The target was an XRE family transcriptional regulator from Bacilli, or possibly one domain of it. Its site combined helices and loops, with hydrophobic side chains lying among acidic and basic ones.

Target sequence: MNEIENITVGAVLKRLRKSLKLSQEELAHRSSLDRTYISMMERNIKQPTITTIFLLSDGLEIKPSEFVQLLENEFKEYNIKRTTV

Starting antibody Fv: VH: QVQLVQSGAEVKKPGASVKVSCKASGYDFTYSFIHWVRQAPGQGLEWMGYISVYRNTTSYHQNFKDRVTMTRDTSISTAYMELSRLRSDDTAVYYCARINELLPDSEDGNIWGQGTTVTVSS VL: DIVMSQSPSSLSASVGDRVTITCKSSQSVSYDDDEFDFLAWYQQKPGKSPKLLIYWASNRVSGVPDRFSGSGSGTDFTLTISSLQPEDFATYYCQQSYDGYTFGQGTKLEIK

All structures and binding outcomes here were predicted, not measured. Numbering runs sequentially along each chain; antibody residues are marked VH or VL, and unmarked residues belong to the target.

Initially, CDR-H1 and CDR-H2 gathered around Glu61, CDR-H3 lay against Leu16, Ile62 and Leu70, and VL faced the basic stretch of Lys14, Arg15 and Lys18. This design served as the current lead until a mutant surpassed it.

The first mutant combined VH S52T/R55F with VL S97H/G100A. VH Ser52 had hydrogen-bonded to Glu61, VH Arg55 had engaged Glu61 and the Asp58 backbone, and both VL residues had grazed Lys21. With these mutations, the antibody was expected to bind less tightly. No reliable pose emerged, but phenylalanine cannot replace arginine's polar bonds, which may have contributed.

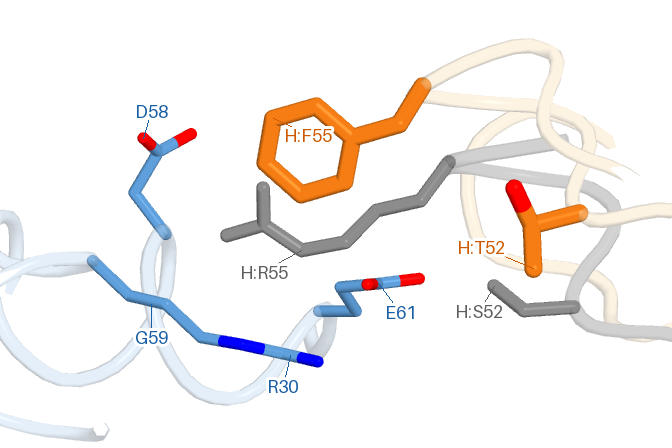
VH R55F/S52T near Arg30, Asp58 and Glu61, with old side chains gray, new ones orange and target residues blue. In every panel, a dashed line is a polar contact in that particular model; the discussion ignores those that don't recur across predictions.

Next came VH Y54R/L102Q with VL Y31D/D34R. VH Tyr54 had hydrogen-bonded to Asp58, VH Leu102 had touched Leu16, Ile62 and Leu70, and VL Tyr31 had rested on Lys14 and Lys18; VL Asp34 had no steady partner. In models of the complex, this mutant bound more favorably and became the current lead.

VH Arg54 formed a salt bridge with Asp58, as did VL Asp31 with Lys18 and the unchanged VL Asp33 with both lysines. VH Gln102 lay among hydrophobic side chains while hydrogen-bonding to the Leu16 and Leu60 backbones; VL Arg34 remained free. Charge pairing and backbone recognition probably helped, although their shares could not be separated.

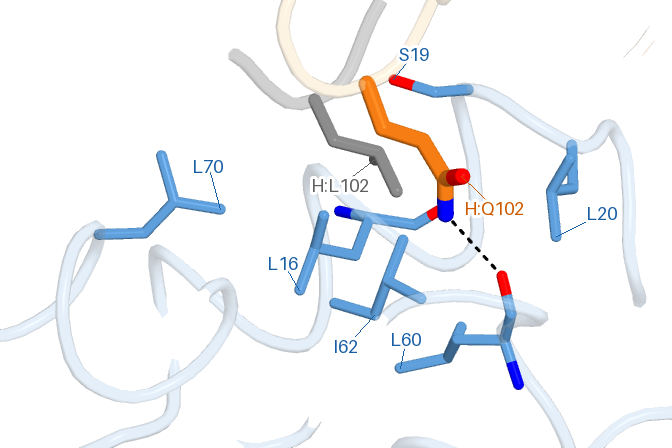
VH L102Q among Leu16, Leu20, Leu60 and Ile62.

VH S52I/R55N replaced two partners of Glu61, one hydrogen-bonded and one salt-bridged. The computed verdict was a large loss in affinity. The mutant could not be placed confidently; disruption of the polar contacts around that carboxylate was a plausible cause.

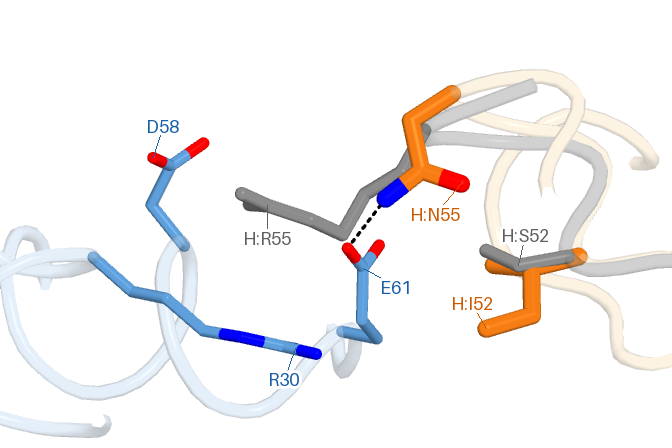
VH R55N/S52I beside Arg30, Asp58 and Glu61.

VH S52W/E101S/Q102L altered the serine at Glu61, a glutamate skimming Ser19 and Lys21, and the backbone-binding glutamine. Recognition was predicted to deteriorate sharply. There was no dependable structure, although tryptophan may have been too bulky, and leucine's side chain cannot form hydrogen bonds.

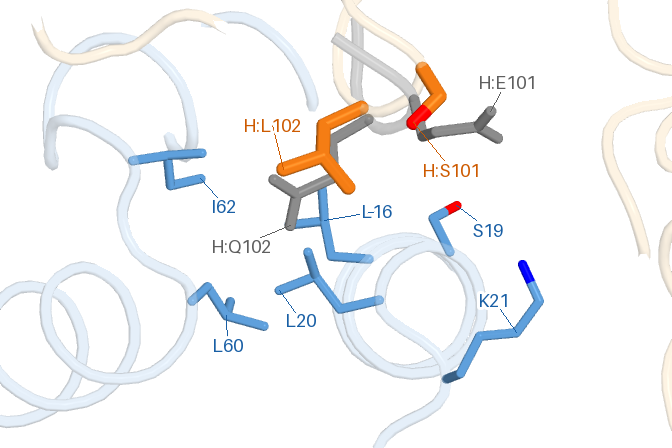
VH Q102L/E101S near Leu16, Ser19, Lys21 and Leu60.

VH S52H/Q102Y put rings at the same two hydrogen-bonding positions, while VL Y101E changed a residue at the edge of Lys21. For predicted binding, the combination was very harmful. Its pose was uncertain, so poor fit of the rings remained only a possibility.

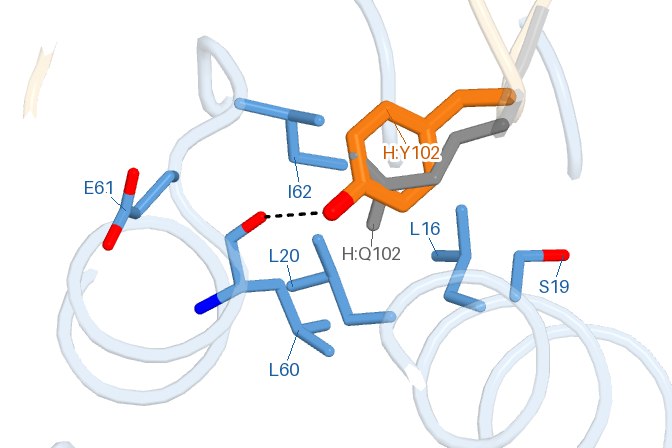
VH Q102Y beside Leu16, Leu60, Glu61 and Ile62.

VH Q102I was paired with VL V29I/V61A. Of the original residues, only the glutamine held the target, through packing and backbone bonds. With these mutations, the antibody was expected to bind less tightly. VH Ile102 touched Leu16, Ile62 and Leu70 but made no hydrogen bonds. As the VL replacements made no steady contact, those missing bonds were the likeliest explanation.

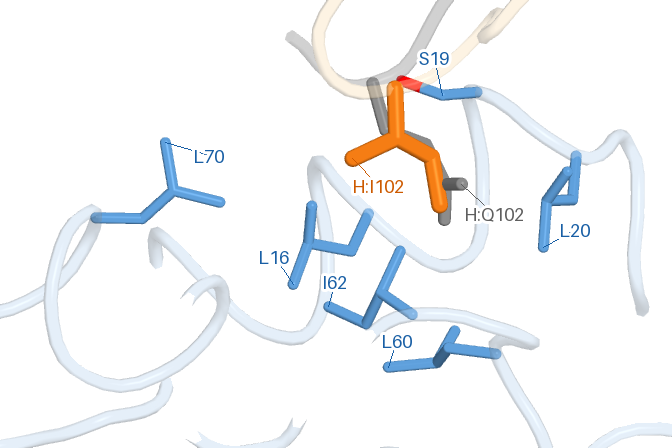
VH Q102I among Leu16, Leu60, Ile62 and Leu70.

VH E101P with VL V29I replaced the glutamate skimming Ser19 and Lys21 and a valine without a target partner. The modelled mutant bound more favorably and became the current lead. VH Pro101 settled against Leu20, VH Gln102 gained a bond to the Glu61 backbone, and VH Leu103 reached Ile62. Proline may have adjusted CDR-H3, though an indirect effect of VL Ile29 could not be excluded.

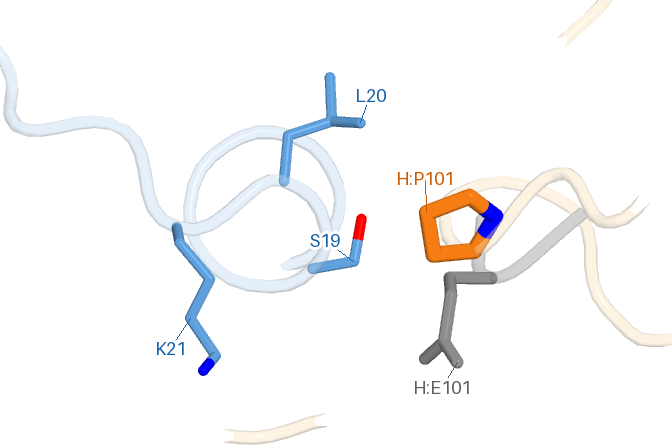
VH E101P near Ser19, Leu20 and Lys21.

VH D28Q with VL Y98W changed an aspartate brushing Lys63 and a tyrosine whose backbone bonded to Lys21. The prediction was a large drop in affinity. VL Trp98 kept that bond and leaned on Lys21, while VH Gln28 found no partner. The pose shifted, separating VH Tyr31 and VH Arg54 from Glu61 and VH Pro101 from Leu20. These losses apparently outweighed gains that included a salt bridge from VH Asp108 to Lys63.

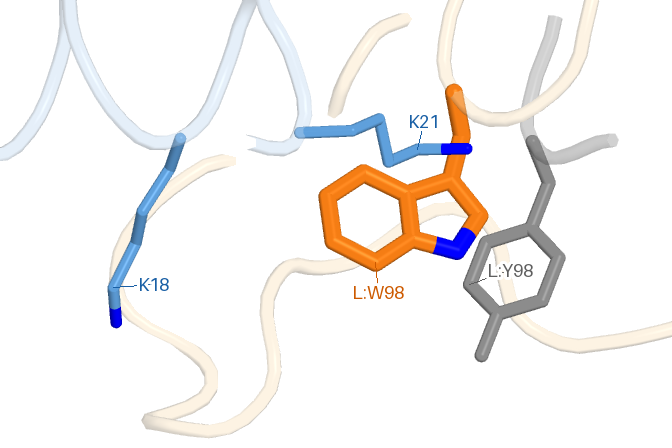
VL Y98W beside Lys18 and Lys21.

VH P101E/N110Q with VL G100P changed the proline on Leu20 and two residues lacking steady contacts. Recognition was predicted to improve, making this the current lead. VH Glu101 only grazed Ser19, VL Pro100 brushed Lys21, and VL Phe38 now met Ser19. These contacts did not readily explain the gain, but the VH proline was evidently dispensable in this setting.

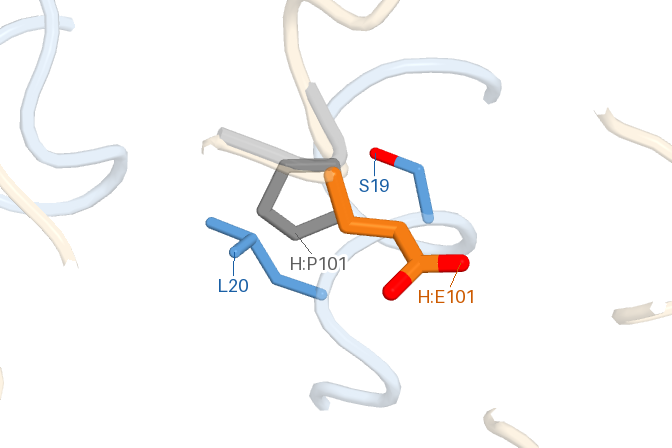
VH P101E near Ser19 and Leu20.

VH Q102V/Q110N replaced one glutamine bonded to the Leu60 and Glu61 backbones and another with no steady contact. For computed binding, this was strongly detrimental. VH Val102 preserved the packing against Leu16, Leu20 and Ile62 without the hydrogen bonds, and VH Asp108 approached the like-charged Glu66. Packing alone again seemed insufficient.

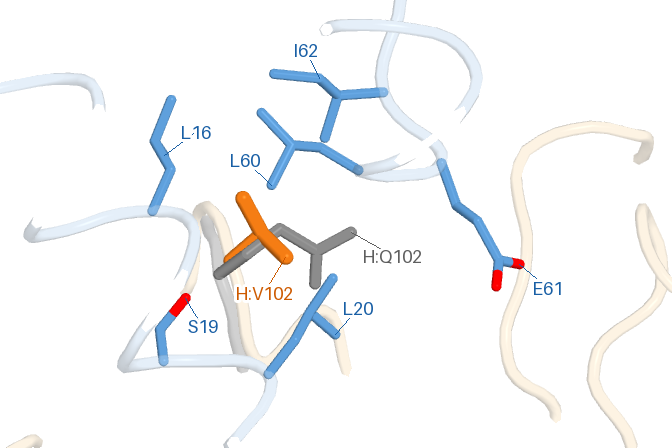
VH Q102V among Leu16, Leu20, Leu60, Glu61 and Ile62.

VH S52R with VL E35W changed the serine bonded to Glu61 and a glutamate on the fringe of Lys14 and Lys18. The antibody was expected to bind far less tightly. VH Arg52 formed a salt bridge with Glu61 but sat near the positive Arg30. VL Trp35 covered Ala11, Lys14 and Arg15, while VL Trp56 lost Arg15. Repulsion and displaced packing may have cost more than the new contacts supplied.

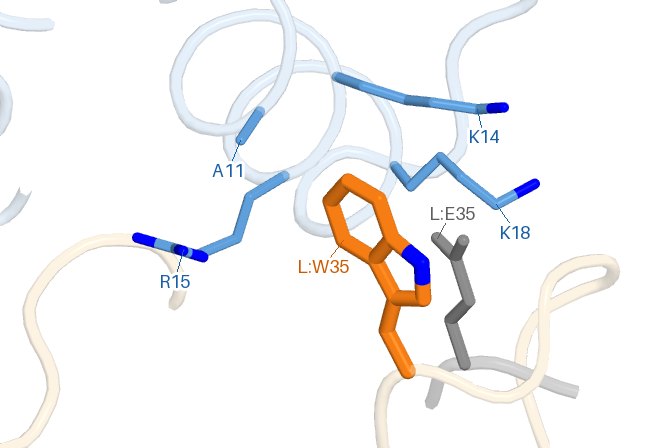
VL E35W beside Ala11, Lys14, Arg15 and Lys18.

VH E101K/Q102I replaced the glutamate grazing Ser19 and the backbone-binding glutamine. In the modelled complex, this mutant bound much less favorably than the current lead. VH Lys101 bonded to the Ser19 backbone, but VH Ile102 offered only packing, and VH Tyr31 lost Glu61. The new bond apparently could not substitute for the glutamine's.

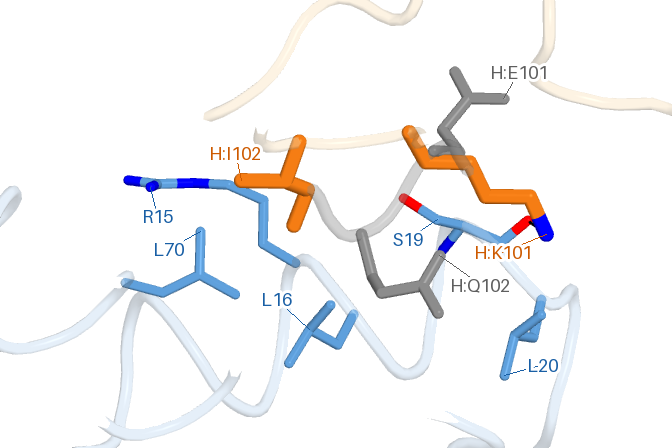
VH Q102I/E101K near Arg15, Leu16, Ser19 and Leu70, with the old binder laid onto the new pose.

VH F33I with VL D31M/F38I changed a VH ring on Leu20 and Glu61, a salt-bridge partner of Lys18, and a VL ring on Ser19 and Lys21. The computed result was a steep fall in affinity. Without a trustworthy pose, the effects of removing rings and charge could not be distinguished.

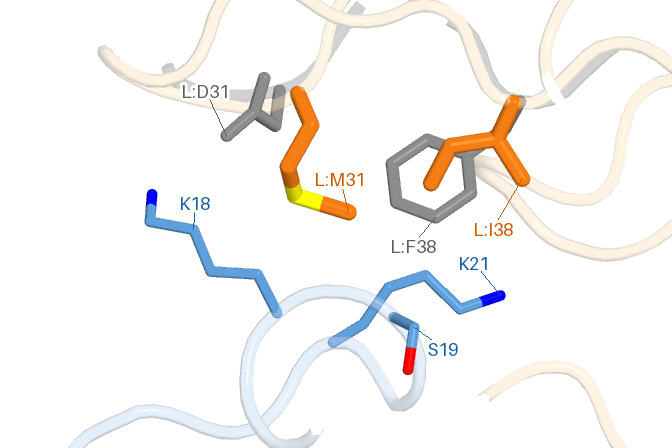
VL D31M/F38I near Lys18, Ser19 and Lys21, with the mutant laid onto the earlier pose.

VH S52Q/E101R with VL Y98W replaced the serine bonded to Glu61 and two residues lightly touching Ser19 and Lys21. Recognition was predicted to worsen greatly. VH Arg101 rested on Leu20 and VL Trp98 engaged Lys21, but VH Gln52 met Glu61 without a hydrogen bond. VH Arg54 also left Glu61, and VL Ser97 lost its backbone bond to Lys21. The larger side chains may have disturbed their neighbors.

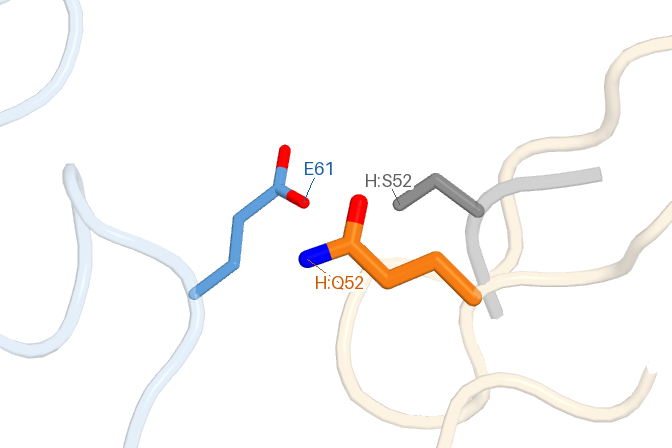
VH S52Q beside Glu61.

VH Y31A/L103V with VL D33A shortened three side chains. The tyrosine had spanned Glu61 to Lys63, the leucine had touched Ile62, Glu66 and Leu70, and the aspartate had paired with Lys14 and Lys18. For predicted binding, the combination was severely damaging. No clear pose resulted; the shorter residues probably could not reach those partners.

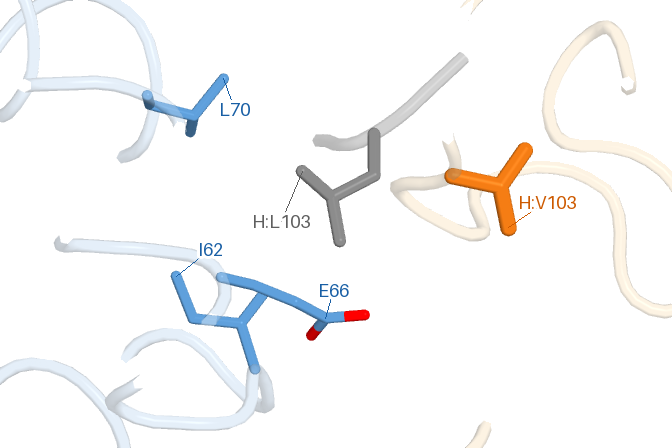
VH L103V near Ile62, Glu66 and Leu70, with the mutant laid onto the earlier pose.

VH S52N/R54K with VL F36L changed the serine at Glu61, the arginine spanning Asp58 and Glu61, and a ring lying on Arg15 and Lys18. The antibody was expected to bind far less tightly. VH Asn52 kept the hydrogen bond and VH Lys54 the salt bridge, but the lysine missed Glu61 and VL Leu36 missed Arg15. VH Gln102 also lost its bond to Glu61, and VH Leu103 left Ile62. Shape thus seemed to matter even when the chemistry was conserved.

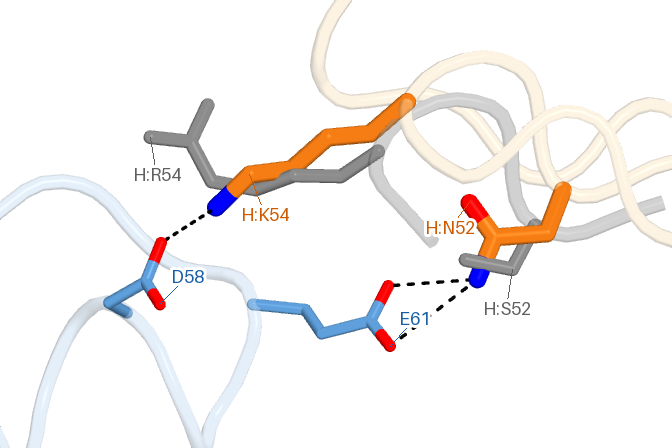
VH R54K/S52N beside Asp58 and Glu61.

VH R55N/Q102L came with VL F38Q/S97Q. The arginine had lain against Arg30 and Glu61, the glutamine had bonded to the target backbone, and both VL residues had contacted Lys21. The modelled mutant bound much less favorably than the current lead. Its pose was unresolved, though the result agreed with the other replacements of VH Gln102.

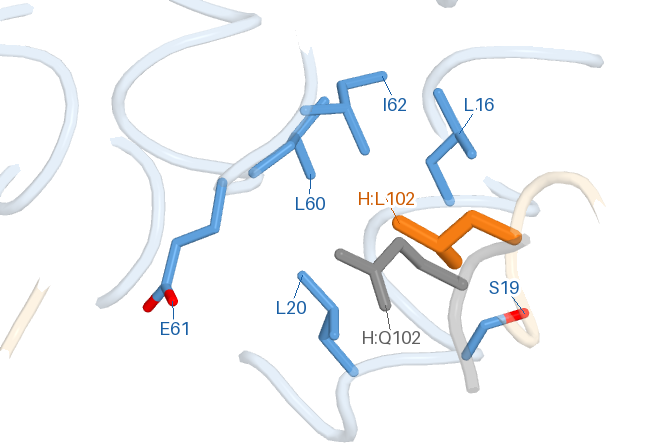
VH Q102L among Leu16, Leu20, Leu60, Glu61 and Ile62.

The best design therefore carried VH Y54R/L102Q/N110Q and VL V29I/Y31D/D34R/G100P. It was predicted to bind far better than the starting antibody, with a confidently modelled interface.

Final antibody Fv: VH: QVQLVQSGAEVKKPGASVKVSCKASGYDFTYSFIHWVRQAPGQGLEWMGYISVRRNTTSYHQNFKDRVTMTRDTSISTAYMELSRLRSDDTAVYYCARINEQLPDSEDGQIWGQGTTVTVSS VL: DIVMSQSPSSLSASVGDRVTITCKSSQSISDDDREFDFLAWYQQKPGKSPKLLIYWASNRVSGVPDRFSGSGSGTDFTLTISSLQPEDFATYYCQQSYDPYTFGQGTKLEIK

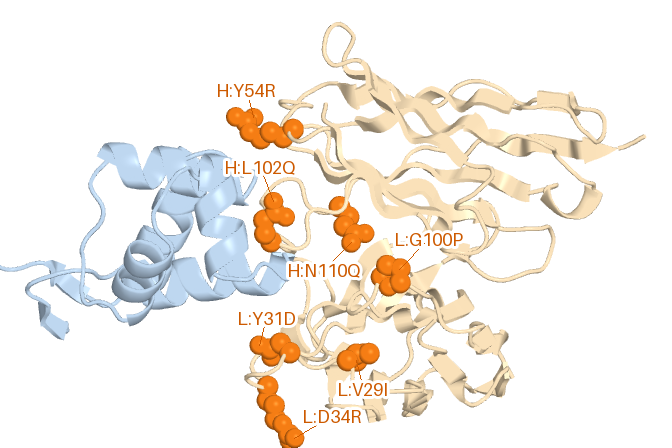
The final complex, with the target pale blue, the antibody pale orange and side chains that differ from the start as orange spheres.

Overall, the predictions favored a small hydrogen-bonding serine at VH 52 against Glu61, and a glutamine at VH 102 that could both pack among hydrophobic residues and bond to the target backbone. Every mutant replacing either fared worse, although each carried other mutations too. They also favored complementary charges, with VH Arg54 at Asp58 and VL Asp31 and Asp33 facing the Lys14 and Lys18 patch. Aromatic rings at VH 31 and 33 and VL 36, 38 and 56, together with VH Leu103, supplied the surrounding packing. The models argued against enlarging VH Ser52 or VL Tyr98, making VH 102 purely hydrophobic, or trimming those packing residues.